Substitutions in a minibinder against an ArsR-type protein

The target was the HTH arsR-type domain-containing protein from Bacillales.

Target sequence: MMGAGSIIAVSRLVSLTSNRGVAYNQYMNWDNDAIFKALNDSTRRLILDELSERNEQTLYELTVRLITKHNLSITRQAIAKHISALEDAGLVKSEKKGKYRVIIFNNEPLKNLLKGWVE

Starting minibinder: DGEPKDIITVEFPKYKIILIIYKSGTVVVIDYKNGEEIYRIRVKPDPSEPRTVREIVKEAFKKLLEKIENDNRALVLLVLLLEAFLELENQ

Predicted starting complex, target first:
């Protein structure tokens, strides 16, 4: 039973280790593998979580929020590399909004992966 | 309690649902609006249950996906939960 005024309110992202040559390979194909590999990094999961909270951020805004809200010791260049990896997996994209470029969460690969599995 | 401790608890506050994965491979879905357990799924075979574990989990994921398909955070969490389930299923 949950305590009064409190739920087990810990939202917890699943931390998965890499399982090269893993026994569940009949459901892992190369497209789905790219999504799981992109998600297999705590910083990339935090980036997606931040974009889920506030979408359409510049690299600078995202960097500041990750450092201040999550107490990360990380450079802008390291975050840019993580964003590039997410973009390669199709999980984020960038668009020009006026004179700035913003990073945008793209949920279509996640929806397609889930829909393909449940069907 | 004799049950293995949970290794993952995932909460979907917008939908009032909690998912718990135990080290045993048991997955529990709770509607915490009422505090009632909705599903309990065991990875190991249960001859009294006519559906396979995979069929039960697919039905639960399908119902969840219908509720959360426009929620980016929830989609990420469900994909991570799927990967955890697939890994446990093969251990």
């Amino acid at each position: 039973m949950m305590g009064a005024g409190s739920i087990i309110a810990v939202s917890r992202l699943v931390s998965l280790t890499s399982n090269r040559g893993v026994a569940y390979n009949q459901y892992m194909n190369w497209d789905n593998d790219a999504i799981f590999k992109a998600l297999n990094d705590s910083t990339r999961r935090l980036i997606l979580d931040e974009l889920s909270e506030r979408n359409e951020q510049t690299l600078y805004e995202l960097t500041v929020r990750l450092i201040t809200k999550h107490n990360l010791s990380i450079t802008r260049q390291a975050i840019a590399k993580h964003i590039s990896a997410l973009e390669d997996a199709g999980l984020v994209k960038s668009e020009k909004k006026g004179k700035y470029r913003v990073i945008i969460f793209n949920n279509e690969p996640l929806k397609n992966l889930l829909k393909g599995w449940v069907e | 309690d004799g049950e293995p401790k949970d290794i993952i608890t995932v909460e979907f506050p917008k939908y009032k649902i909690i998912l718990i994965i135990y080290k045993s491979g048991t997955v529990v879905v709770i509607d915490y609006k009422n505090g009632e357990e909705i599903y309990r799924i065991r990875v190991k075979p249960d001859p009294s249950e006519p559906r396979t574990v995979r069929e039960i989990v697919k039905e639960a994921f399908k119902k969840l996906l219908e509720k959360i398909e426009n929620d980016n955070r929830a989609l990420v969490l469900l994909v991570l939960l799927l990967e955890a389930f697939l890994e446990l299923e093969n251990q």

All structures and binding effects below came from model predictions, and experiments might show something different.

The first mutant, with leucine in place of Lys5 and lysine in place of Leu86, was predicted to strengthen binding greatly. On the binder's first strand, Lys5 had lacked a steady partner, whereas Leu5 lay against target Arg20 and made a backbone hydrogen bond with Asn19. In the second helix, position 86 gave up target Tyr24 and Tyr27. The binder shifted, pairing its strand with the backbone of target Leu13, Ser15 and Thr17, which plausibly explained the gain. Both substitutions were carried forward in the current lead.

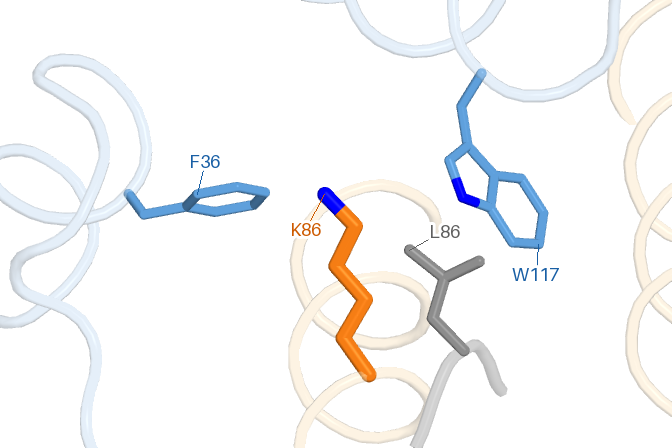
Lysine (orange) in place of Leu86 (gray, old binder overlaid on the new pose), with target Phe36 and Trp117 (blue). The close-ups each come from a single predicted structure, whose polar contacts are dashed; some don't hold up in repeat predictions, and the text doesn't count them.

Lysine in place of Leu5, with tyrosine in place of Ile8, was predicted to weaken binding sharply. Neither strand residue held a steady contact, so packing against target Arg20 and Leu16 disappeared along with the backbone pairing.

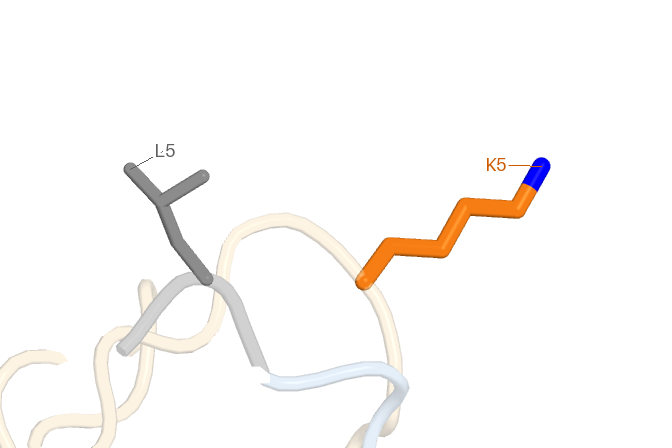
Lysine in place of Leu5, with no target residue near enough to draw.

In the first helix, tryptophan in place of Arg54 and phenylalanine in place of Lys58 greatly weakened predicted binding. Both rings touched target Trp117 and found further partners, but the hydrogen bond from Lys58 to the Trp117 backbone was lost, as were strand contacts. The extra aromatic surface apparently could not compensate.

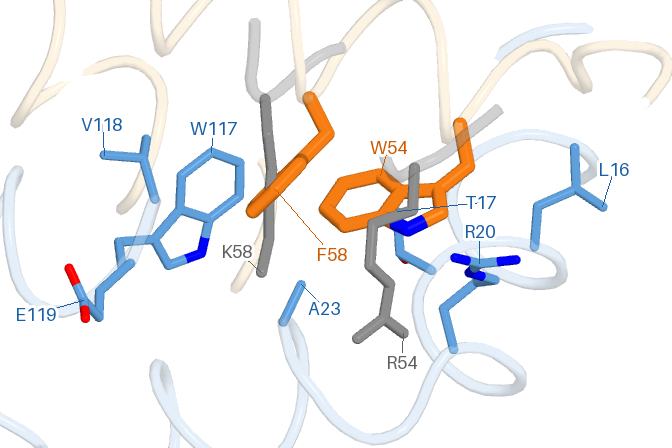
Tryptophan in place of Arg54 and phenylalanine in place of Lys58, with target Leu16, Arg20, Trp117 and Val118.

A mutant with tyrosine in place of Lys58 and valine in place of Glu87 was also predicted to weaken binding severely. Tyr58 only grazed target Trp117, without the hydrogen bond, and Val87 in the second helix let go of target Met28 and Asn29. Strand contacts again broke.

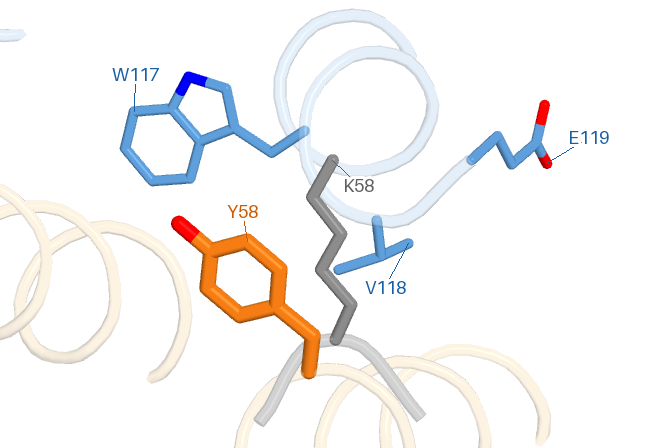
Tyrosine in place of Lys58, with target Trp117, Val118 and Glu119.

Arginine in place of Lys58, with alanine in place of Leu88, left predicted binding about the same, and the current lead stayed. Arg58 kept the bond to the target's Trp117 backbone, suggesting that a long, flexible donor suited this position better than a ring. Position 88 moved from target Leu16 to Arg12, and the strand found new backbone partners in target Val10 and Arg12.

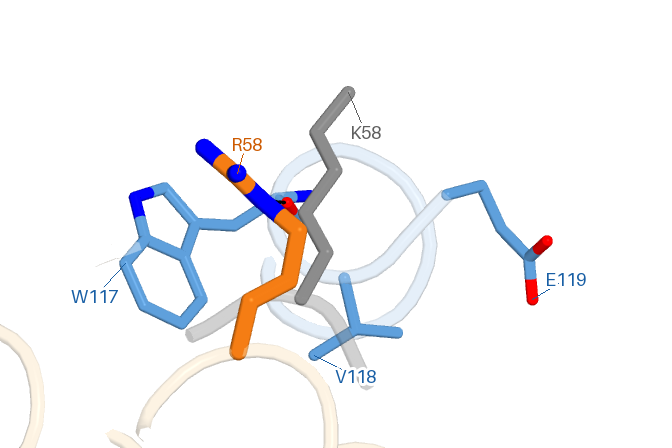
Arginine in place of Lys58, with target Trp117, Val118 and Glu119.

With lysine in place of Leu5 and threonine in place of Val76, binding was predicted to weaken greatly. Val76, in the second helix, had rested against target Leu39 and Phe105; the similarly sized but polar threonine hardly reached them. Strand contacts were lost too, so either substitution could have been responsible.

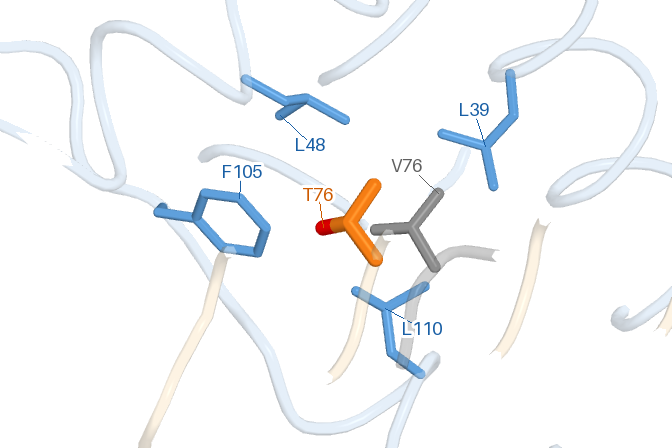
Threonine in place of Val76, with target Leu39, Leu48, Phe105 and Leu110.

Isoleucine in place of Lys23 and aspartate in place of Arg54 were predicted to weaken binding substantially. The loop lysine had only brushed target Asn19, but Arg54 had lain against target Trp117, perhaps beyond the reach of a short aspartate. Neither replacement made a steady contact, and strand bonds broke as the binder moved.

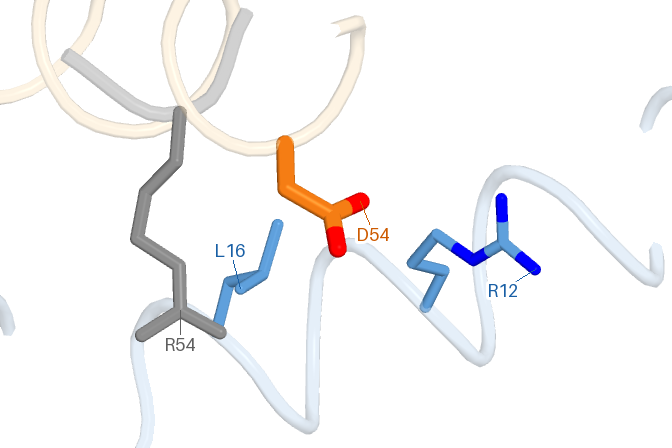
Aspartate in place of Arg54, with target Arg12 and Leu16.

Serine in place of Leu5, with methionine in place of Tyr15, brought a large predicted weakening of binding. Ser5 lost target Asn19 and Arg20, while Met15 on the second strand lost a faint contact with target Glu53. Every mutant that removed Leu5 had shed strand bonds, hinting that leucine supported the pairing, though it was never changed alone.

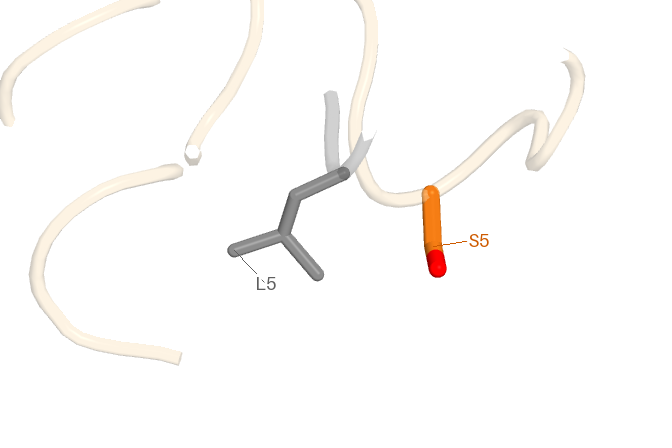
Serine in place of Leu5, with no target residue near enough to draw.

Predicted binding was essentially unchanged by isoleucine in place of Val76 and methionine in place of Glu83, and neither was kept. Ile76 retained target Phe105 and exchanged Leu39 for Leu48, so this hydrophobic patch seemed to accept an extra carbon. Further along the helix, Met83 touched target Trp30 and Phe36, as glutamate had.

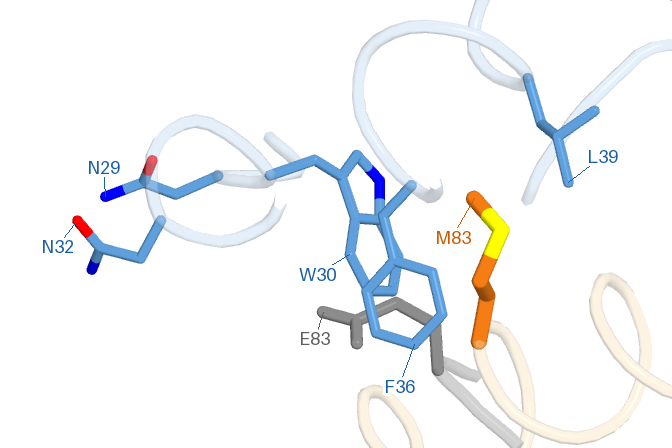
Methionine in place of Glu83, with target residues including Trp30 and Phe36.

Arginine in place of Tyr15, with glutamine in place of Glu83, was predicted to strengthen binding. Arg15 had no steady partner, and Gln83 kept target Phe36 while leaving Trp30. As the binder resettled, its Arg73 gained a backbone hydrogen bond to target Ser52, and its Val76 and Leu80 reached target Leu48 and Arg45, respectively. Removing a charge beside an aromatic ring may have helped, but the two effects could not be separated. This mutant became the current lead.

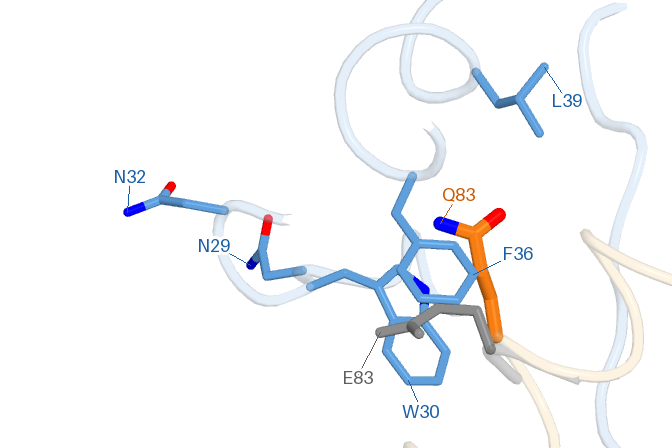
Glutamine in place of Glu83, with target residues including Trp30 and Phe36.

Phenylalanine in place of Tyr32 and glycine in place of Arg73 were predicted to weaken binding greatly. Position 32, on the third strand, had no steady contact either way. Gly73 kept the backbone bond to target Ser52 but lost the salt bridges to Asp49 and Glu53. That loss seemed the likelier cause, and glycine may also have loosened the second helix.

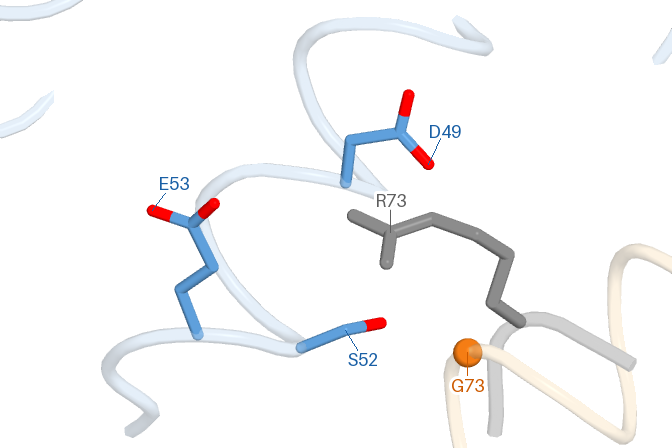
Glycine in place of Arg73, with target Asp49, Ser52 and Glu53.

Isoleucine in place of Glu3, with alanine in place of Asp6, made little difference to predicted binding and was not retained. Loop position 3 stayed out of contact. Ala6 gave up a salt bridge to target Arg20, possibly offset by new backbone bonds from the first strand to target Val10 and Arg12.

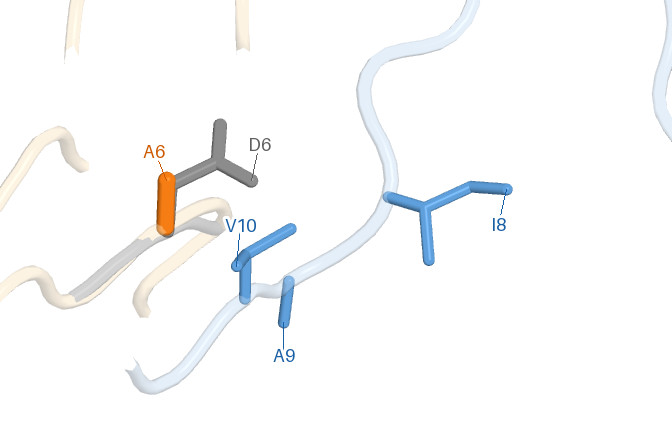
Alanine in place of Asp6, with target Ile8, Ala9 and Val10.

With leucine in place of Ile7 and arginine in place of Lys14, predicted binding again held level, and the current lead remained. Position 7 only skimmed the target before and after. The salt bridge from loop residue Lys14 to target Glu53 vanished, suggesting that it was dispensable.

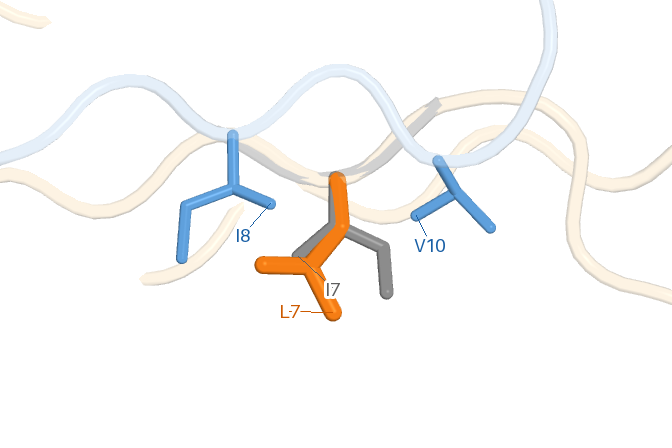
Leucine in place of Ile7, with target Ile8 and Val10.

Tyrosine in place of Lys62 and methionine in place of Gln83 were predicted to weaken binding sharply. Tyr62 still met target Val118, and Met83 added target Trp30 to Phe36, so local contacts did not explain the result. Elsewhere, the binder's first helix lost both Val57 packing and the Lys58 hydrogen bond at target Trp117.

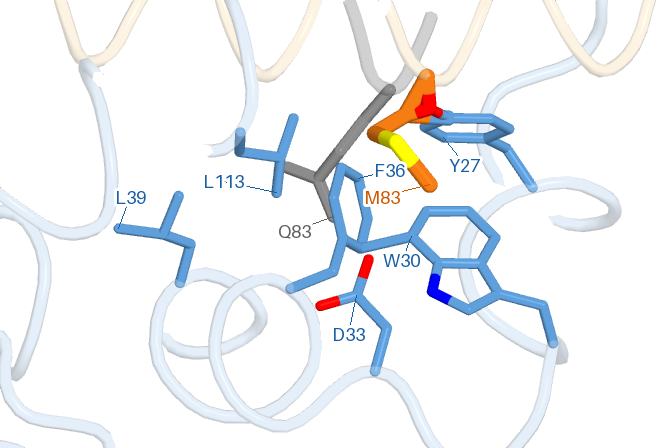
Methionine in place of Gln83, with target residues including Trp30 and Phe36.

A mutant carrying methionine in place of Ile7 and glutamine in place of Leu65 was predicted to weaken binding. Met7 gained packing against target Val10 and Leu13. In the first helix, Gln65 kept target Leu114 and bonded to the Lys111 backbone but left Lys115, while binder Lys58 lost its hydrogen bond. An amide may have been a poorer neighbor for target Leu114 than leucine was.

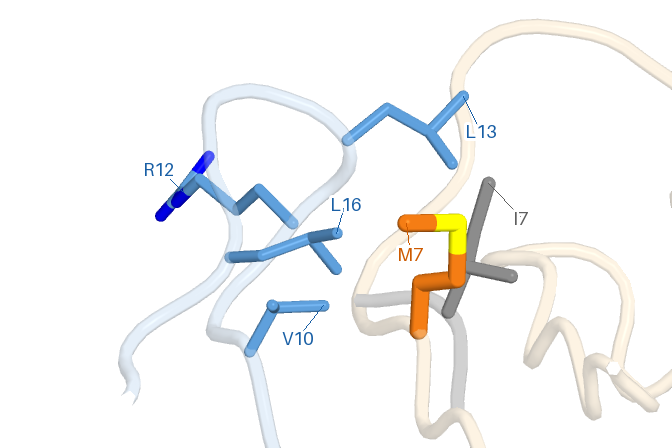
Methionine in place of Ile7, with target Val10, Arg12, Leu13 and Leu16.

Tryptophan in place of Phe12, with glutamate in place of Leu75, greatly weakened predicted binding. Trp12 on the first strand kept target Arg45 and Asp49. Glu75 in the second helix kept target Asn107, Leu110 and Lys111, even adding a hydrogen bond to Asn107. However, binder Lys58, Arg73 and Val76 each lost a contact. A charge against target Leu110, or the bulkier ring, may have unsettled the fit.

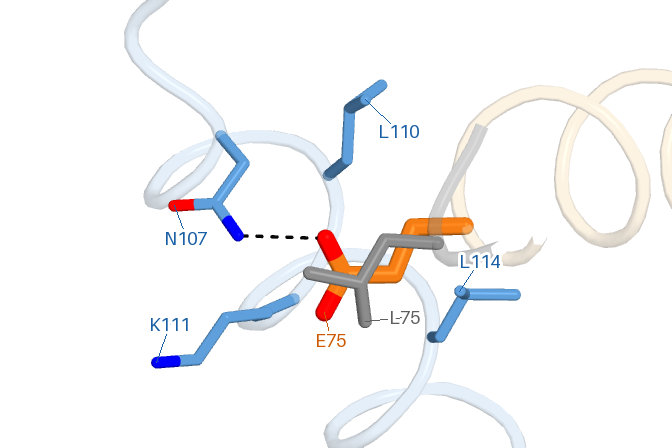
Glutamate in place of Leu75, with target Asn107, Leu110, Lys111 and Leu114.

Methionine in place of Leu82 and isoleucine in place of Glu87, both in the second helix, were predicted to weaken binding severely. Met82 added target Leu113 and Leu114 to Phe36 and Trp117, and Ile87 reached target Trp30 where glutamate had lacked a partner. Binder Val76 slipped from target Leu48, but the contacts offered no clear reason for so large a decline.

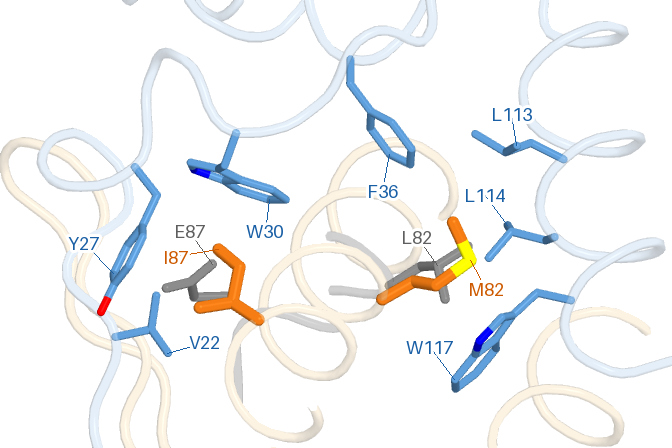
Methionine in place of Leu82 and isoleucine in place of Glu87, with target Trp30, Phe36, Leu113, Leu114 and Trp117.

The best design overall carried leucine in place of Lys5, arginine in place of Tyr15, glutamine in place of Glu83 and lysine in place of Leu86. Together these were predicted to strengthen binding greatly over the start.

Final sequence: DGEPLDIITVEFPKRKIILIIYKSGTVVVIDYKNGEEIYRIRVKPDPSEPRTVREIVKEAFKKLLEKIENDNRALVLLVLLLQAFKELENQ

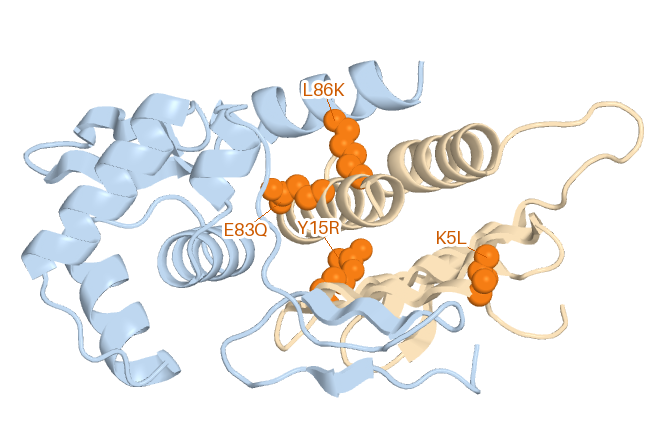
The final complex, with the target pale blue, the binder pale orange and the substituted side chains as orange spheres.

The predictions favored two helices covering the target's hydrophobic face. Binder Val57, Phe61, Leu82 and Phe85 gathered around target Trp117, with lysine or arginine at binder position 58 bonding to its backbone. Aliphatic side chains at binder positions 65, 75, 76, 78, 79 and 80 covered target Phe36, Leu39, Phe105, Leu110 and Leu114, while binder Arg73 paired with the target's acidic Asp49 and Glu53.

Binder Leu5 with Lys86, and Arg15 with Gln83, were favored as pairs, although only Gln83 held a steady contact in the final complex, where the earlier strand pairing was no longer a steady feature. The changes to avoid, each inferred from double mutants, were rings at binder position 58, loss of arginine at 54 or 73, and polar residues at 5, 65, 75 or 76. Adding hydrophobic contacts alone did not reliably strengthen predicted binding.